Biochemist: Which surface does the binder cover? The target is an RGS domain-containing protein from Clupeocephala, possibly just one domain of it, and the design is a 64-residue minibinder.

Target: MMHSEQIRHDSTLSHHPRSVSGVEMRKRQAAHIEAPPQAPGQPRPNTCCLCWCGCCKCLWNEDRIERSERQTCTKMDSIEAAEEQHPSLEEVLSWARSFEMMLRSLEGREIFREFLRSEYSEDNLLFWLACEDLKKETNPSVVDEKARIIYEDYVSILSPKEVSLDSRVREGINQSLAEPSNLMYEEAQLQIYTLMHRDSFPRFLNSSVYRDLLASRRRTCLDT

Starting design: QELTPEQIKNFMEFYQIVKEEVGDEEIAEFEKELEEEGIDSYKKLKKMKKKLQKILRKYRKKKQ

Backbone model:
């Protein structure tokens, strides 16, 4: 630690300990207790229900909503066993044209997450998804609960999953904690989206993760 | 992801919070590692932050 001495001007910095440490630790312990290996390399290529991460449920809810408008399918575990589980060449190509389209795709989010993991920035995507889920919530007590979980996991400087937010944006979130709303993270979410779009996404498109998938789909398309 | 001054500032604040709670003995090994290796990338920042969180968590378990 190079400049440890000067920061300690005291007092002001110690405001943090009280508000953060108690809540974060309890929440994190609960998450740890669920402990299936959530993050290790994706031993689950198509088990999107590593429900240990919660975000899987959110992702499924998005897909389910689209489908349940047509068919209230409760057997989600094998949508489909049908043949459309692999992303088509057309879908993979569309991701290069639109970050939004990739984020709407379950397969797109899974492969992008794999790439982000190699860069230690997976939490940017998880934060973004948690914020999307919160925005869809209408029950005030559930809004309050989800908003506190998002804060503890992704905003608190005590969290190893903290995402990089500007001071002004973080302060706005802190002011909203007294009366959480389903939109309280909108500005932060946009900031993280923009960061991923400008920084990680171009590198993902040039990565072996994306290029190998694209080449595989081109070969399959030609072989039929 | 680029390492920014704001990230380093927040990390230093977290470090001081943990040090004040756990005390110099509990954090001494971490401080040696931090001094020898430094933080020169976002990856290293995230790794060091995880280590700090583990120290704090272990300390609080002992106090229970």
């Amino acid at each position: 630690m190079m400049h440890s001495e000067q920061i300690r001007h005291d007092s002001t910095l110690s405001h943090h300990p009280r508000s953060v440490s108690g809540v974060e630790m309890r929440k994190r312990q609960a998450a740890h207790i669920e402990a299936p290996p959530q993050a290790p390399g994706q031993p689950r290529p198509n088990t999107c229900c590593l429900c240990w991460c919660g975000c899987c449920k959110c992702l499924w809810n998005e897909d389910r909503i689209e489908r349940s408008e047509r068919q209230t399918c409760t057997k989600m575990d094998s949508i489909e066993a049908a043949e459309e589980q692999h992303p088509s060449l057309e879908e993979v190509l569309s991701w290069a044209r639109s970050f939004e389209m990739m984020l709407r795709s379950l397969e797109g989010r899974e492969i992008f997450r794999e790439f982000l993991r190699s860069e230690y920035s997976e939490d940017n995507l998880l934060f973004w998804l948690a914020c999307e889920d919160l925005k869809k919530e209408t029950n005030p007590s559930v809004v309050d609960e989800k908003a506190r979980i998002i804060y503890e996991d992704y905003v608190s400087i005590l969290s190893p999953k903290e995402v990089s937010l500007d001071s002004r944006v973080r302060e706005g979130i802190n002011q909203s904690l007294a009366e959480p709303s389903n939109l309280m993270y909108e500005e932060a979410q946009l900031q993280i989206y923009t960061l991923m779009h400008r920084d990680s996404f171009p590198r993902f498109l040039n990565s072996s993760v994306y290029r190998d998938l694209l080449a595989s789909r081109r070969r399959t398309c030609l072989d039929t | 992801q680029e390492l920014t001054p704001e990230q380093i500032k927040n990390f230093m604040e977290f470090y001081q919070i943990v040090k004040e709670e756990v005390g110099d003995e509990e954090i001494a090994e971490f401080e040696k590692e931090l001094e020898e290796e430094g933080i020169d990338s976002y990856k290293k920042l995230k790794k060091m932050k995880k280590k700090l969180q583990k120290i704090l968590r272990k300390y609080r378990k002992k106090k229970q």

Structural biologist: Mainly the target's loop from I157 to S164 and a neighbouring patch around Y120 and D123. The binder lays helices 1 and 3 against this surface, and its N-terminus reaches target N124 and L195. All the structures and effects we discuss are computed predictions, with no binding measurements behind them.

Biochemist: What does R57M do in the first round?

Structural biologist: It gives a predicted gain and becomes the template, the best design so far, on which new mutations are made. Neither arginine nor methionine keeps a steady hold on the target from this helix 3 position. The binder shifts, but the contacts don't explain the gain.

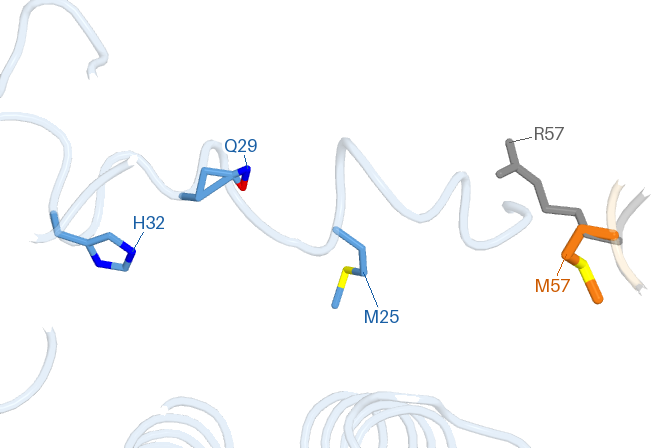
R57M near target M25, Q29 and H32, with the old side chain gray, the new one orange and target residues blue. Dashes in these pictures mark polar contacts in a single prediction; the text follows the consensus of the predictions, so the two can differ.

Biochemist: And Q7N, in helix 1?

Structural biologist: Predicted binding is improved, so N7 joins the template. The shorter amide keeps the hydrogen bond to target S164, and binder N10 gains one to target E162. Perhaps the shorter reach lets the helix settle better against the loop.

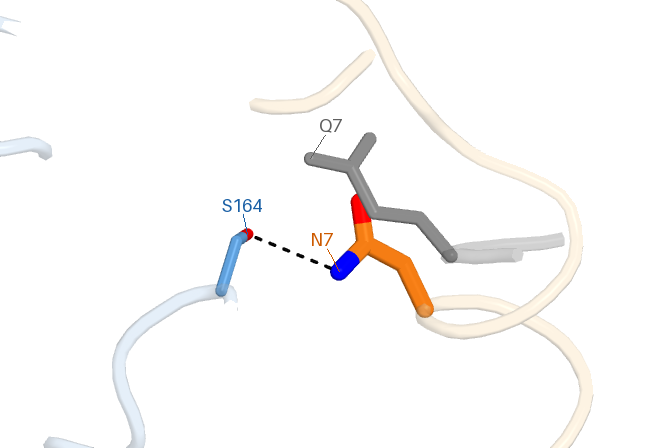
Q7N beside target S164.

Biochemist: How does I17V fare, further along that helix?

Structural biologist: It is predicted to bind worse, and I17 stays. Isoleucine only grazes target L158, whereas valine rests against target L13 and L158. However, the binder moves and its Q1 loses a hydrogen bond to target S164, which may outweigh the new packing.

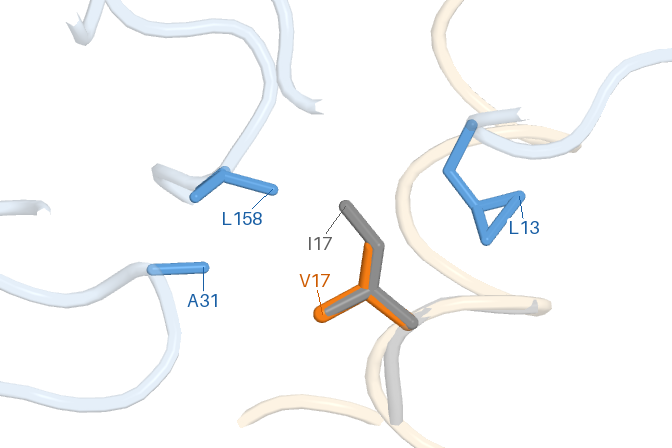
I17V with target L13, A31 and L158, the old binder laid onto the new pose.

Biochemist: What about removing a charge with E6Q?

Structural biologist: Predicted binding is essentially unchanged, so the template keeps E6. The pose shifts, but acid and amide alike only brush target L165 and S167. The charge at this helix 1 position seems to matter little.

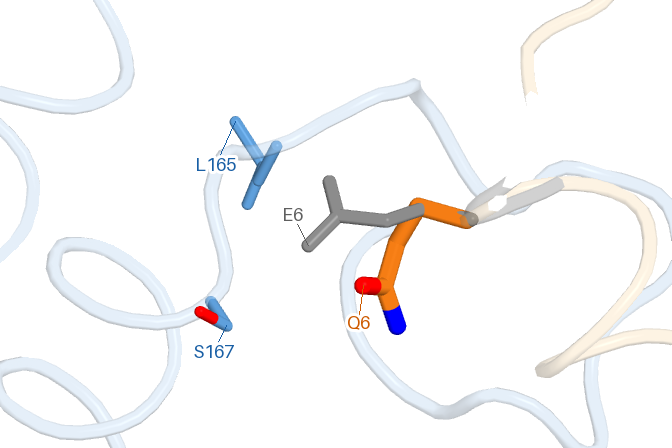
E6Q with target L165 and S167, the old binder laid onto the new pose.

Biochemist: What comes of E6M/K49R/Q53E?

Structural biologist: A large predicted loss, and the set is dropped. M6 lies against target S167. In helix 3, R49 retains lysine's salt bridge to target E162 and hydrogen bonds to the backbone of target I157 and S159, but loses its packing against S159 and P160. E53 meets target P160 as glutamine does. In the shifted pose, binder N10 leans on target E162 and binder Q1 loses its bond to target S164. No single mutation can be blamed.

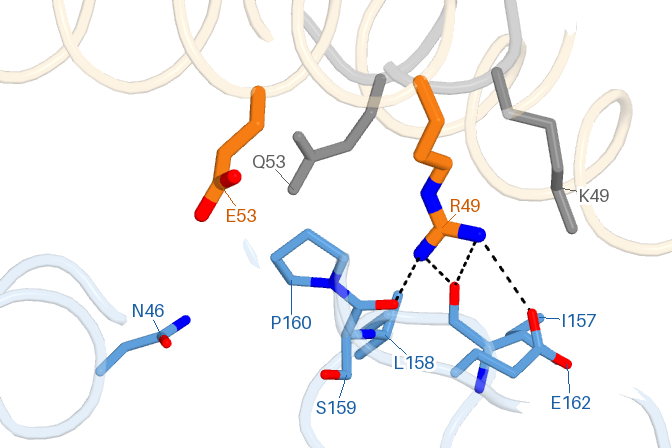
K49R/Q53E with target I157, S159, P160 and E162.

Biochemist: And E6L/F14V/K43E?

Structural biologist: That variant is predicted to bind far worse, so the template stands. The binder adopts a different pose. L6 skims target S167, position 14 in helix 1 trades target L158 for I157, and position 43 in helix 3 loses its hold on target Y120. Losing either the aromatic ring or the lysine could contribute, but this round cannot separate them.

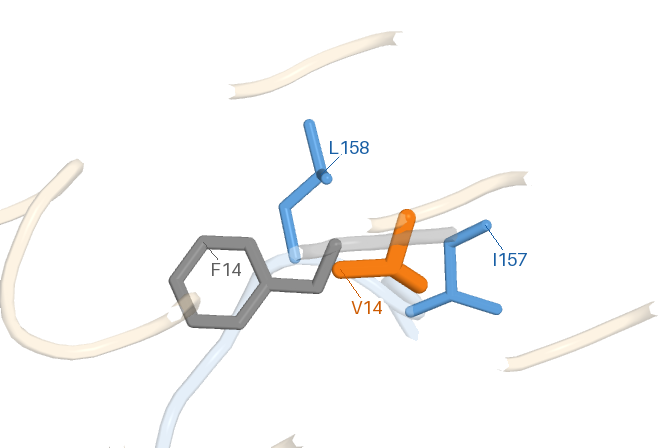
F14V with target I157 and L158.

Biochemist: What happens with Q1R/E6R/K46D?

Structural biologist: Predicted binding is sharply reduced, and none is kept. In the template, Q1 hydrogen-bonds to target N124 and S164, touches L195 and bonds through its backbone to D199. Binder K46, in helix 3, lies against target Y120, pairs with D123 and bonds to the backbone of P160 and E162. An aspartate there might repel target D123, but the variant cannot be placed reliably, so its contacts are unknown.

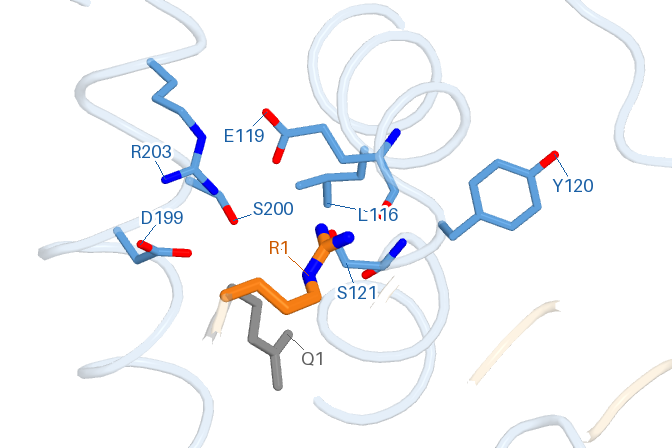
Q1R with target residues including Y120, D199 and R203, the variant laid onto the earlier design's pose.

Biochemist: What does K46S do by itself?

Structural biologist: It brings a large predicted loss and is discarded. Serine still touches target Y120, but lysine's salt bridge and backbone bonds disappear. The binder shifts, and its K49 also loses its bonds to the backbone of target I157 and S159. Serine may be too small to fill the space lysine leaves.

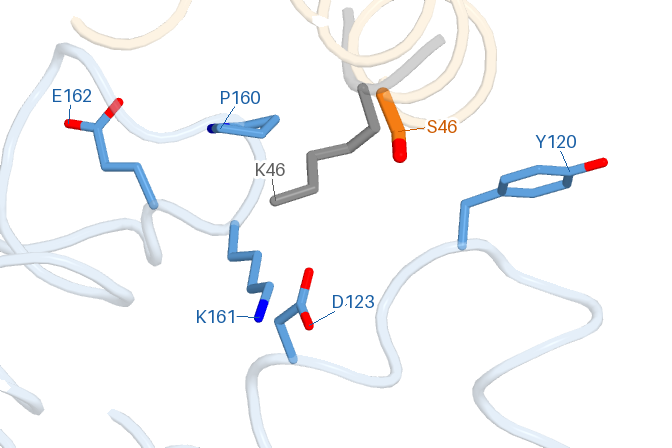
K46S with target Y120, D123, P160, K161 and E162.

Biochemist: How about E6D/E13P/K46M?

Structural biologist: This is predicted to bind much worse and is set aside. D6 has no lasting contact, while P13 keeps glutamate's contact with target I157. M46 retains only target Y120, and binder K49 again loses its backbone bonds. The shifted pose brings binder F14 onto target P160 and binder K50 onto target Y120. Proline can disrupt a helix, so methionine need not be the cause.

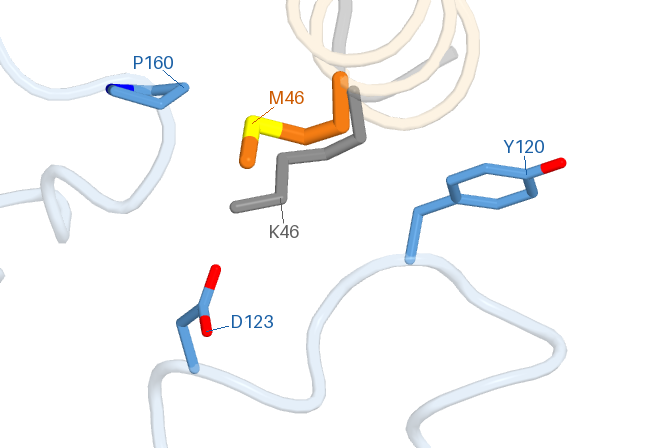
K46M with target Y120, D123 and P160, the old binder laid onto the new pose.

Biochemist: What comes of P5K/K50R/Q53H?

Structural biologist: A predicted gain, and all three enter the template. Position 5 in helix 1 has no steady contact either way. In helix 3, K50 only grazes target P160, whereas R50 lies against target Y120, and H53 keeps glutamine's contact with target P160. Arginine's flat guanidinium group suits an aromatic ring, a plausible explanation, though its contribution isn't isolated.

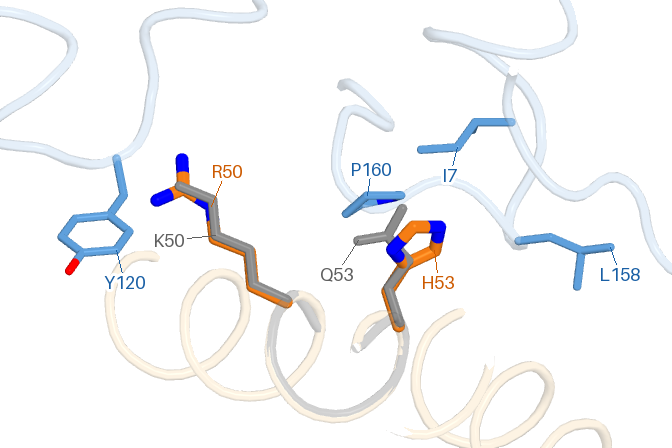
K50R/Q53H with target I7, Y120, L158 and P160, the old binder laid onto the new pose.

Biochemist: Back at position 57, what does M57V do?

Structural biologist: Predicted binding stays about level, and methionine remains. Neither side chain engages the target steadily. The binder shifts and its I17 comes away from target L158, apparently at little cost.

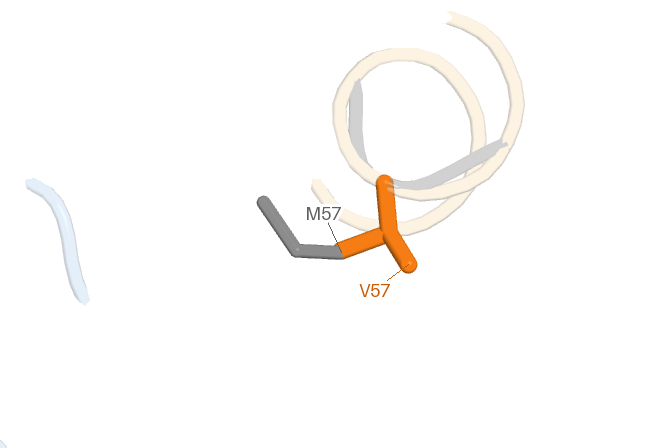
M57V, the old binder laid onto the new pose, with no target residue close enough to draw.

Biochemist: And K43R?

Structural biologist: It is predicted to bind about as well, so K43 stays. Arginine keeps the contact with target Y120 and, in a shifted pose, adds a hydrogen bond to the backbone of target S118. That bond may simply replace one to water.

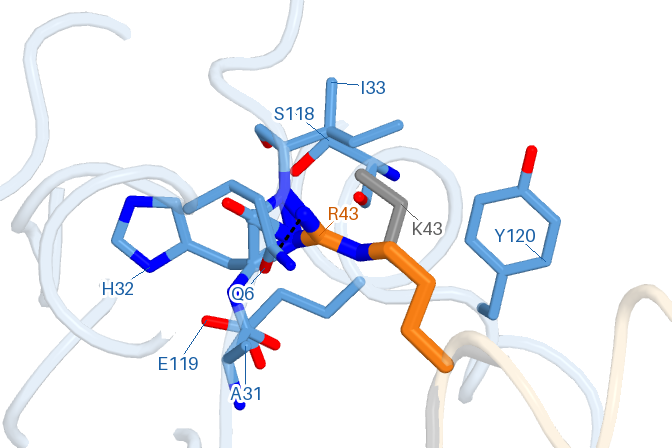
K43R with target S118, E119 and Y120, the old binder laid onto the new pose.

Biochemist: How does Y42F/K46I/M57G fare?

Structural biologist: Predicted binding is reduced, and the template is retained. F42, in helix 3, brushes target Y120, S121 and S164 as tyrosine does, but no longer E162. I46 keeps only target Y120, and position 57 still lacks steady contact. As the pose shifts, binder H53 meets target S159, while binder K49 loses its backbone bonds and its packing against target P160. Glycine might also loosen the helix.

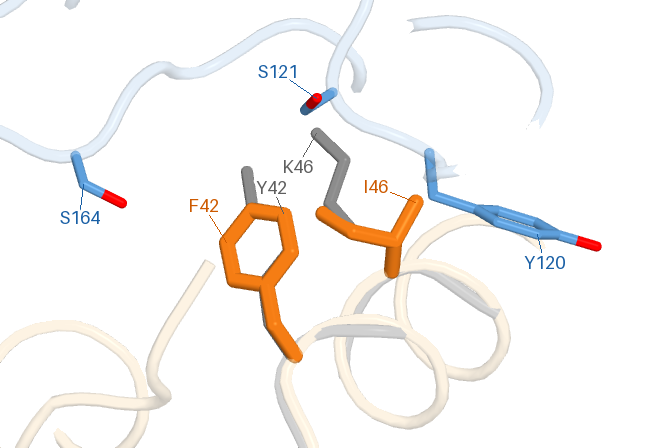
Y42F/K46I with target Y120, S121 and S164, the old binder laid onto the new pose.

Biochemist: And K46I alone?

Structural biologist: Predicted binding is about unchanged, and the template keeps lysine. Isoleucine rests against target Y120, yet the D123 salt bridge and the backbone bonds from binder positions 46 and 49 vanish, just as with serine. So those bonds aren't indispensable here. Isoleucine's hydrophobic bulk may compensate, or the newer template, with R50, may be more forgiving. The previous round's loss therefore seems to involve Y42F or M57G, perhaps in combination with K46I.

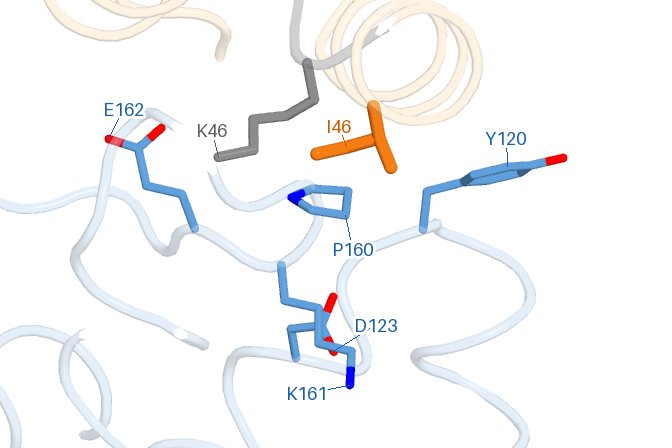
K46I with target Y120, D123, P160, K161 and E162.

Biochemist: What about K49L, one turn along?

Structural biologist: The predicted loss is large, so K49 stays. Lysine bonds to the backbone of target I157 and S159, lies along P160 and pairs with E162. Leucine merely grazes P160, and the binder shifts. Since K46I sheds those backbone bonds without a clear penalty, the charge pairing and packing are likelier to be what matters.

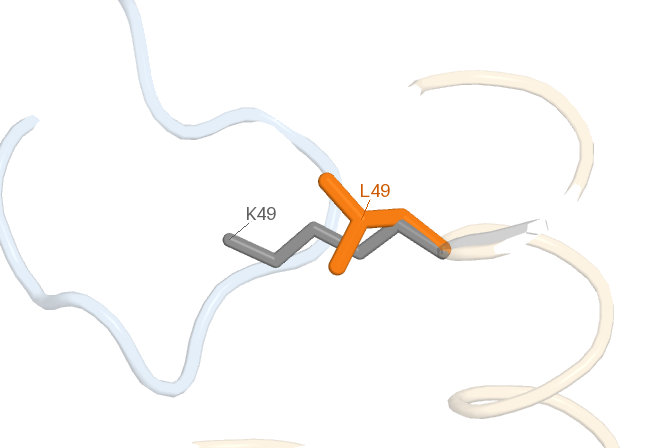
K49L, the old binder laid onto the new pose, with no target residue close enough to draw.

Biochemist: What happens with N7M/F14A/H53A?

Structural biologist: There is no clear predicted gain or loss, and none is carried forward. M7 touches target S164 without asparagine's hydrogen bond, position 14 moves from target L158 to I157, and A53 still meets target P160. Binder Q1, N10 and K49 lose hydrogen bonds to target S164, E162 and S159, respectively. Binder E6 gains one to the backbone of target S167, which may partly compensate.

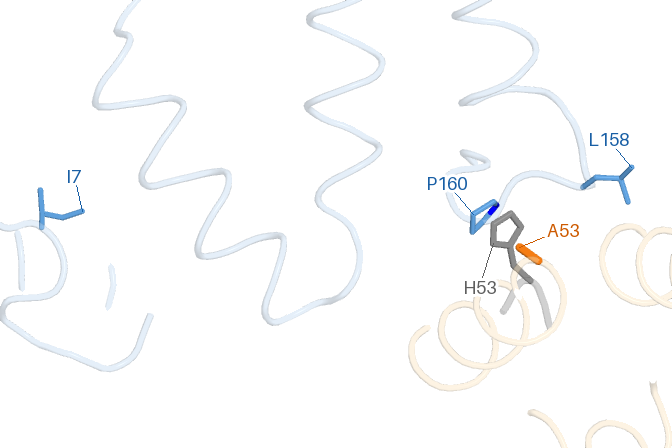
H53A with target I7, L158 and P160.

Biochemist: And N7D/V18A/K43E?

Structural biologist: Predicted binding is much the same, so the template stands. D7 keeps the hydrogen bond to target S164, position 18 in helix 1 has no steady contact either way, and E43 lies against target Y120 as lysine does. In the shifted pose, binder Q1 loses its bond to target S164 and binder K49 its backbone bonds. K43E is tolerated here, so it may not explain the loss with E6L/F14V/K43E.

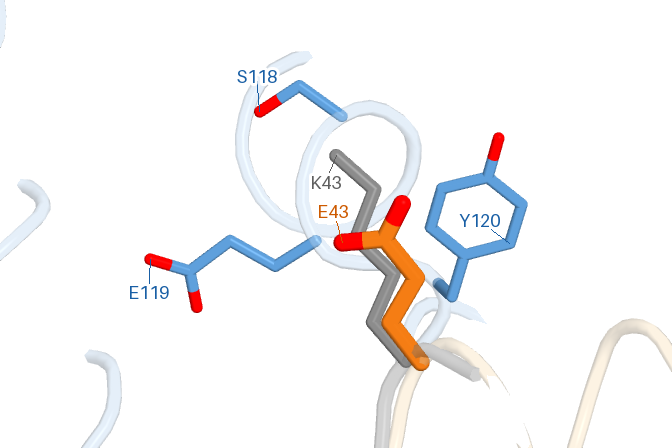
K43E with target S118, E119 and Y120.

Biochemist: Which design comes out best overall?

Structural biologist: The one carrying P5K/Q7N/K50R/Q53H/R57M. It is predicted to bind far better than the start, and its interface is modelled with confidence.

Final design: QELTKENIKNFMEFYQIVKEEVGDEEIAEFEKELEEEGIDSYKKLKKMKRKLHKILMKYRKKKQ

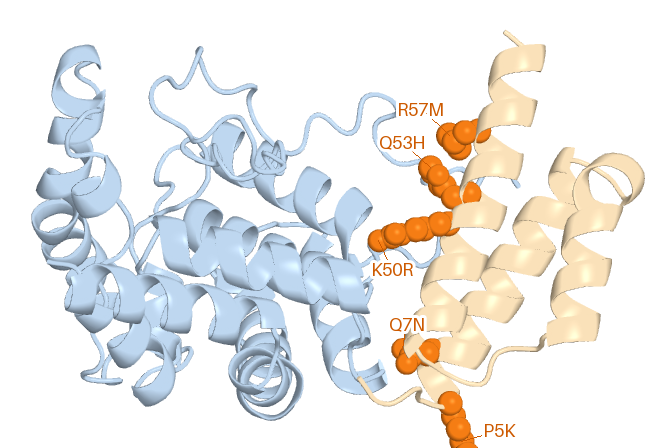
The whole final complex, with the target pale blue, the binder pale orange and side chains that differ from the start as orange spheres.

Biochemist: So what does this target want from a binder?

Structural biologist: The predictions favor a helix 3 that brings long, positively charged side chains to target Y120, D123 and E162. The clearest case is binder K49, pairing with target E162 and lying along P160. Binder position 46 suits lysine or, at least in the later template, isoleucine. Binder K43, K47 and R50 gather around target Y120, and binder H53 covers target P160, although positions 43 and 53 tolerate alternatives.

Elsewhere, they favor asparagine at binder position 7, bonding to target S164, with binder N10 reaching target E162. Binder Q1 supplies polar contacts at the N-terminus, while E13, F14 and I17 cover the target's hydrophobic I157 and L158, though alanine at 14 is tolerated in one combination.

They disfavor leucine at 49, serine at 46 and valine at 17. Aspartate at 46 and proline or glycine within the helices are also suspect, but the evidence against them comes only from combined mutations.